Stepwise mutation of a minibinder against a Bacillota recombinase

The target was a recombinase from Bacillota, possibly a single domain of it.

Target sequence: MYFKEPFDKEKIEKQHEELLNIFKEDLSNLSDKTIKKHVQNVDFFINEYLLNRNNANYEEVNNEVDLFFRDFFIRKCMWSSPNSIKETAASFKKFYKSMMNHDKFKKDDYKCLCDTIKDEMKSWQESCDYYDSGKPNWDPFKF

Starting binder sequence: GEFEIFEKAYFAFKEYVKQSDNEELKDLLEIFKNSYRYVKNNPEVSEEEIRRYLQFIIRRFKEIV

This is the structural model for those sequences.
């Protein structure tokens, strides 16, 4: 569902905040540092990428996750790396499993997400490496 | 330290871009914003890494203007 009005985005933003609180509670067996990292990774994806940039809510993950990792994360997030792609994707799997367990995400959609991550991870990481090396005489982080 | 320099640079750049209709500067602001959010939320990010992020932003800015 796409949002056309400012108050609709605010409503979805409040919904996403509730979902992140549920997620945080589901992770209560992990350290505070680990919980914070997973919540931050998911918050960035559902709010900054899906809601603010693409006018989409959390349910649209299977339509958006490939372009997120293949393009946006690599090009717009200076902390991106093959390892951070893997870690961030792991955070997404935890979140959508939490949502599925609370009847807020369909089981078939969760399976689809897991299959996409499994099938595309190597390609995402290779794209990240290619981007970093695609300008042989230019690398802002090379020393 | 390097975070305080980075934070001052971010808000100064944000204000500068606000007065511009340059799409390349708006794109760079998005990169800068994402990095500011990341550094603010992740205290383990080293000062050296913060400095390298700022250096990237400055270089890209010079290429645009």

All structures and binding effects described here were computed, and none was measured.

Step 1 was p.Tyr53Asp, which was predicted to be strongly detrimental to binding. In the starting design, Tyr53 on the binder's third helix lay against target Met78. With aspartate there, the binder could not be placed on the target with confidence. A short, charged side chain was probably a poor substitute for an aromatic ring beside a nonpolar methionine. The starting design remained the incumbent.

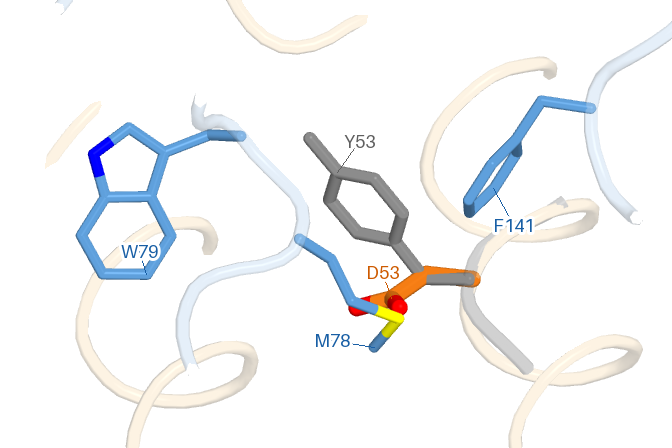
The p.Tyr53Asp variant laid onto the earlier pose, with the old side chain in gray, the new one in orange, and target Met78, Trp79 and Phe141 in blue. Here and below, any dashes link polar atoms that lie close in one sampled model; the description keeps to bonds found in a majority of the models.

Step 2, p.Tyr38His, appeared to have essentially no effect on modelled binding. Binder Tyr38, on the second helix, rested against target Trp79, and histidine did the same. A smaller, more polar ring was apparently an adequate partner for the indole. The mutation was not kept.

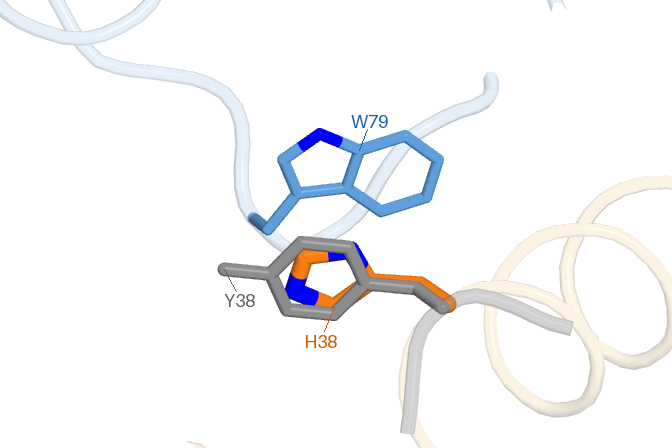
The p.Tyr38His mutation beside target Trp79.

In step 3, the computed effect of p.Tyr38Phe, judged against the incumbent, was neutral. Phenylalanine also preserved the contact with target Trp79. Together with the histidine result, this suggested that the tyrosine hydroxyl contributed little and that several flat rings could serve. The binder kept Tyr38.

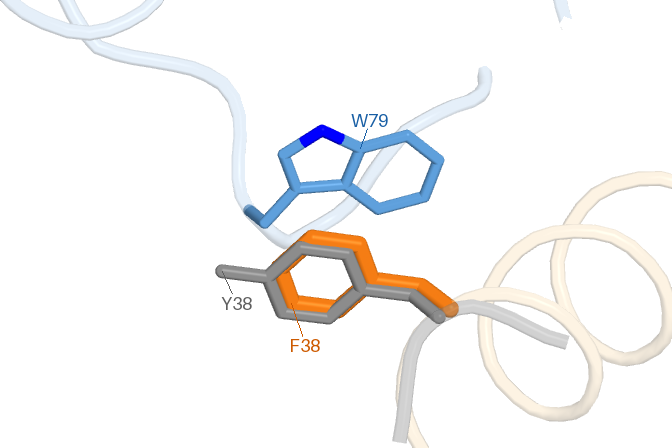
The p.Tyr38Phe mutation beside target Trp79.

Step 4 tested p.Glu63Asp, and the variant's predicted affinity was about the same as the incumbent's. Neither acid at this third-helix position made a lasting contact with the target, so shortening the side chain presumably mattered little. Elsewhere, binder Asn42 lost its hydrogen bond to target Gln40 at no evident cost. The incumbent stood.

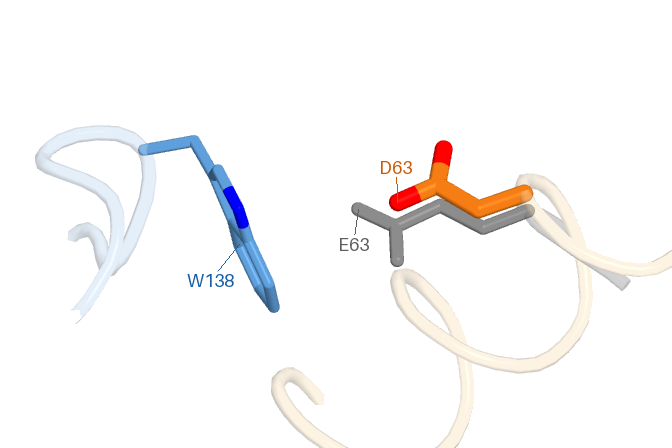
The p.Glu63Asp mutation, shown with target Trp138.

In step 5, the p.Ser35Leu change seemed to hurt predicted binding badly. Binder Ser35, on the second helix, only grazed target Met78 and Trp79, and the leucine variant had no reliable bound arrangement. Although those neighbours were nonpolar, the space beside them was probably too tight for a bulky, branched side chain. The mutation was discarded.

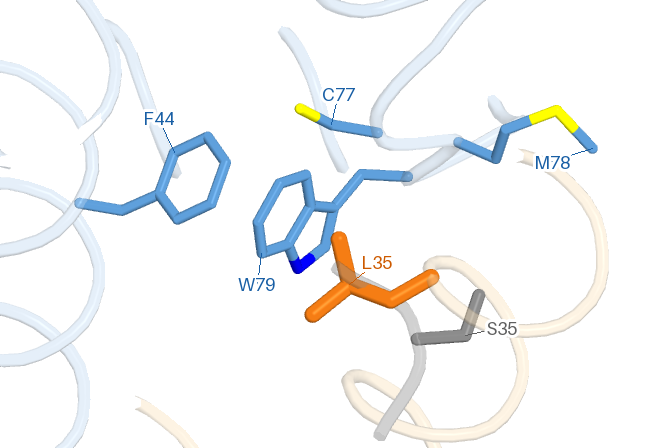
The p.Ser35Leu mutation with target Phe44, Cys77, Met78 and Trp79.

Step 6, p.Asn34Tyr + p.Arg37Leu, was strongly detrimental to computed binding. Both positions lay on the binder's second helix. Asn34 had nestled against target Phe44 and Trp79 while hydrogen bonding to the backbone of target Lys76. Binder Arg37 had formed salt bridges with target Asp43 and Glu48, also lying against the latter. No trustworthy complex emerged for the double mutant. Tyrosine may have been too large for the asparagine's niche, and leucine could not pair with acids, but this step alone could not apportion the loss. Neither mutation was kept.

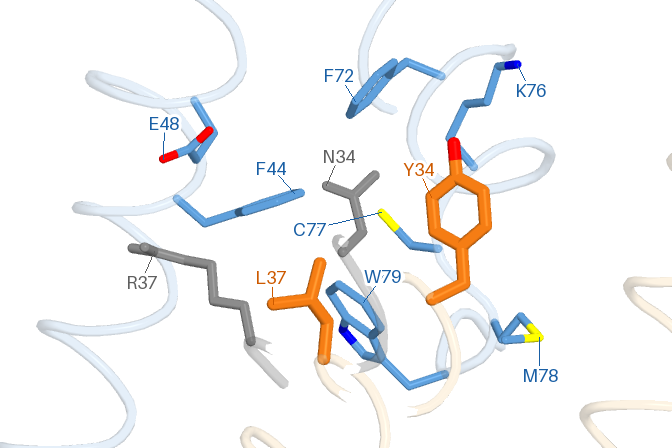
The p.Asn34Tyr + p.Arg37Leu variant laid onto the earlier pose, with target residues including Phe44, Glu48, Lys76 and Trp79.

Step 7, p.Glu30Phe, appeared to impair modelled binding. Glu30, on the binder's second helix, had formed salt bridges with target Arg53 and Lys76. Phenylalanine instead leaned on target Phe72 and Lys76. The new nonpolar contact apparently did not repay the loss of charge pairing at this basic patch, and the glutamate stayed.

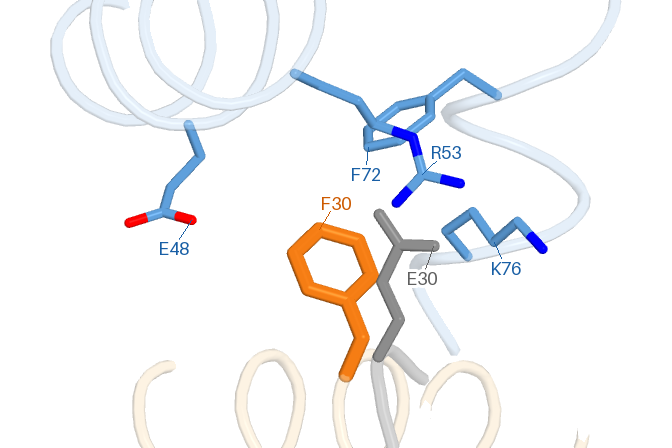
The p.Glu30Phe mutation with target Glu48, Arg53, Phe72 and Lys76.

In step 8, the predicted effect of p.Arg37Phe relative to the incumbent was neutral. The salt bridges to target Asp43 and Glu48 disappeared, the phenylalanine found no stable partner, and binder Arg59 came away from target Trp138. These losses did not explain the unchanged result, although exposed salt bridges often yield little net benefit because water competes for the charges. The mutation was not adopted.

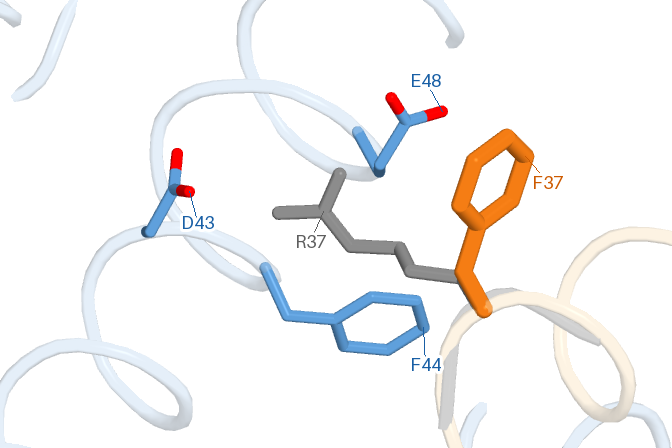
The p.Arg37Phe mutation with target Asp43, Phe44 and Glu48.

Step 9 tested p.Ser35Ala, and the variant's computed affinity was higher than the incumbent's. Where serine had only brushed target Met78 and Trp79, alanine settled against Met78. The contact between binder Arg59 and target Trp138 was lost. Read alongside the leucine result, this suggested a snug nonpolar site that suited a methyl group better than a hydroxyl and had little room for more. The Ala35 design became the incumbent.

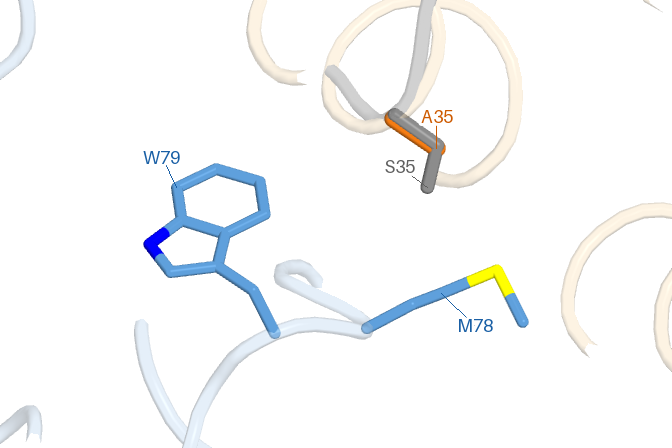
The p.Ser35Ala mutation with target Met78 and Trp79.

In step 10, the p.Phe56Tyr change seemed to do little or nothing to predicted binding. At this position on the binder's third helix, either ring lay against target Met78. The added hydroxyl apparently neither disturbed the packing nor added anything useful, and Phe56 was retained.

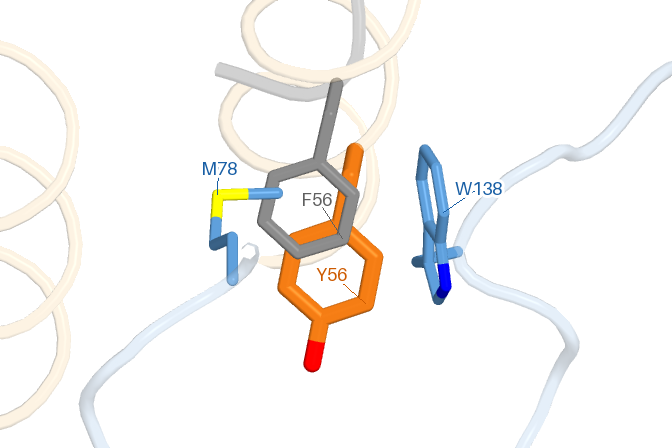
The p.Phe56Tyr mutation with target Met78 and Trp138.

Step 11, p.Val39Leu, was predicted to be beneficial for binding. Neither valine nor leucine at this second-helix position touched the target consistently, so direct contacts did not explain the gain. Elsewhere, binder Arg52 came to rest on target Phe141, as it had in the starting design. Leucine favors helices more than valine does and may have steadied the binder or adjusted its internal packing. Leu39 joined Ala35 in the incumbent.

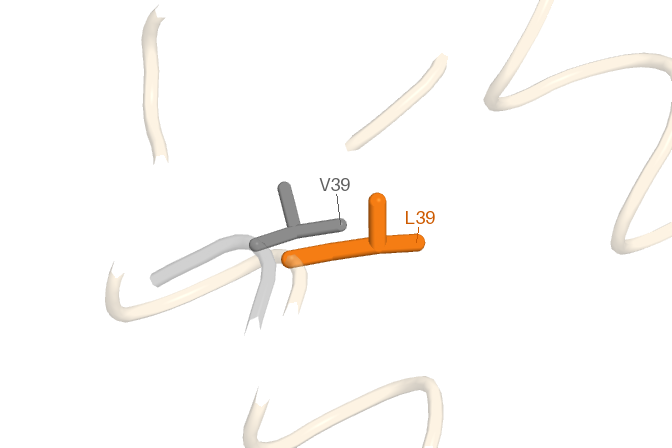
The p.Val39Leu mutation, with no target residue near enough to be drawn.

Step 12, p.Lys33Tyr, appeared to impair modelled binding severely. Lys33, on the binder's second helix, had formed a salt bridge with target Glu48. Tyrosine lay against the same glutamate but offered no opposite charge. The binder also shifted on the target: its Ile31 and Ile57 left target Met78, and its Arg52 left target Phe141. The damage may therefore have reflected both the missing charge and the displacement of packing elsewhere. The incumbent was unchanged.

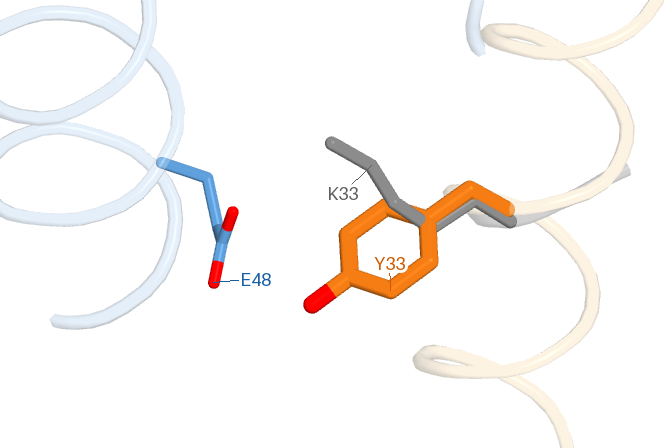
The p.Lys33Tyr mutation beside target Glu48.

In step 13, the effect of p.Arg37His + p.Asn42Tyr, judged against the incumbent, was a large reduction in predicted binding. Binder Arg37 had paired with target Asp43 and Glu48 and lain against Phe44 and Glu48, whereas histidine scarcely reached Glu48. In the binder's loop, Asn42 had hydrogen bonded to target Lys37. Tyrosine instead pressed on target Lys37 and Gln40 and hydrogen bonded to target Asn41. Binder Arg52 also lost its contact with target Phe141. The earlier tolerance of phenylalanine at binder position 37 cast some suspicion on the loop mutation, but neither change was tested alone. Both were dropped.

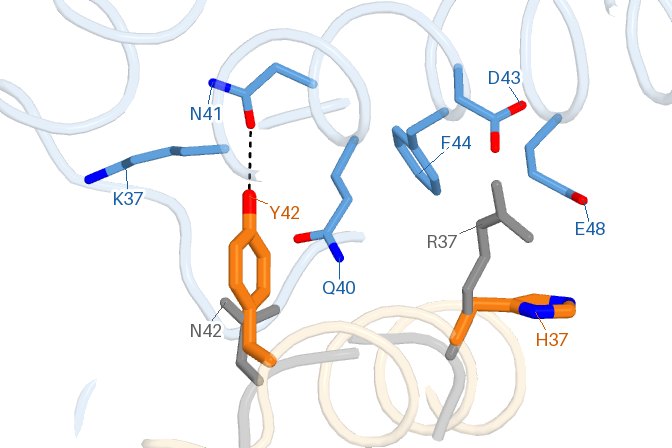
The p.Arg37His + p.Asn42Tyr mutations with target Lys37, Gln40, Asn41, Asp43, Phe44 and Glu48.

Step 14 tested p.Tyr53Trp + p.Arg59Gln, and the variant's expected affinity was higher than the incumbent's. Both positions lay on the binder's third helix. Trp53 kept the tyrosine's contact with target Met78 and extended to target Trp79. Binder Arg59 had no persistent partner by then, and glutamine only skimmed target Trp138. Broader coverage of the nonpolar loop by the larger ring was a plausible explanation, though the two contributions were not separated. Both mutations were carried into the new incumbent.

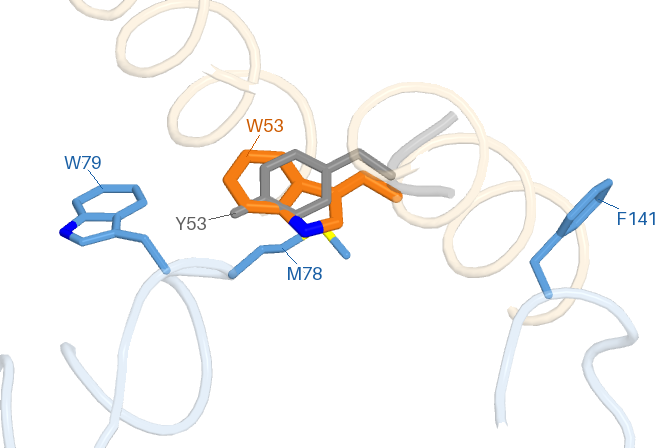
The p.Tyr53Trp mutation with target Met78, Trp79 and Phe141.

In step 15, the p.Arg37Leu change seemed to make no real difference to computed binding. Leucine still touched target Glu48 but gave up the salt bridges and the contact with target Phe44. As in step 8, the arginine's charge appeared dispensable. This pointed toward p.Asn34Tyr as the likelier cause of the loss in step 6, although the surrounding design had since changed. The binder kept Arg37.

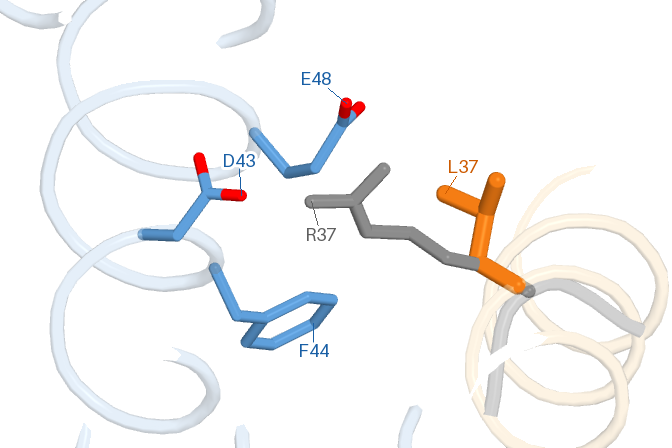
The p.Arg37Leu mutation with target Asp43, Phe44 and Glu48.

Step 16, p.Arg52Phe + p.Gln55Arg, was strongly detrimental to predicted binding. Neither of these third-helix binder residues held a steady contact with the target in the incumbent, yet the variant could not be positioned reliably. The contacts offered no explanation, and neither mutation could be singled out. Both were discarded.

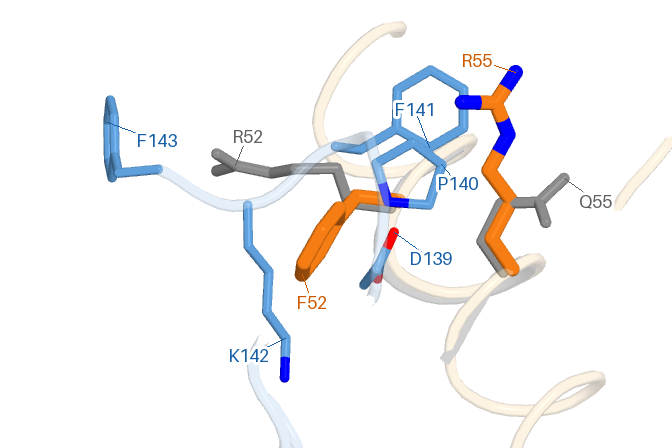
The p.Arg52Phe + p.Gln55Arg variant laid onto the earlier pose, with target Asp139, Pro140, Phe141, Lys142 and Phe143.

The best design overall was the incumbent from step 14, carrying p.Ser35Ala + p.Val39Leu + p.Tyr53Trp + p.Arg59Gln. It was predicted to bind far better than the starting design, and its interface was modelled with confidence.

Final binder sequence: GEFEIFEKAYFAFKEYVKQSDNEELKDLLEIFKNAYRYLKNNPEVSEEEIRRWLQFIIQRFKEIV

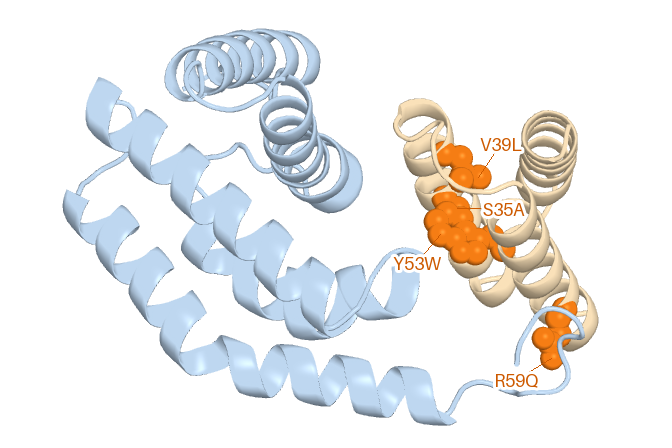
The whole final complex, with the target in pale blue, the binder in pale orange, and the side chains that differ from the start as orange spheres.

Taken together, the predictions favored a close-fitting nonpolar surface around the target's Met78 and Trp79 loop. Binder Ile31, Ala35, Trp53, Phe56 and Ile57 gathered around Met78, while binder Asn34, Tyr38 and Trp53 met Trp79. On the binder, position 35 did best with a very small nonpolar side chain, and positions 38 and 56 accepted each alternative ring tried. Position 53 suited a large aromatic, with tryptophan favored in combination with Gln59. Leucine was preferred to valine at position 39, away from direct contact.

Around that core, the predictions favored an acid at binder position 30, facing target Arg53 and Lys76, and lysine over tyrosine at binder position 33. More tentatively, they favored keeping binder Asn34, hydrogen bonded to the backbone of target Lys76, and Asn42 in the binder's loop. Binder Arg37 could give way to leucine or phenylalanine despite its salt bridges. The changes to avoid in the binder were aspartate at 53, bulk at 35, and aromatic replacements for the charges at 30 and 33, along with the pairs p.Asn34Tyr + p.Arg37Leu, p.Arg37His + p.Asn42Tyr and p.Arg52Phe + p.Gln55Arg.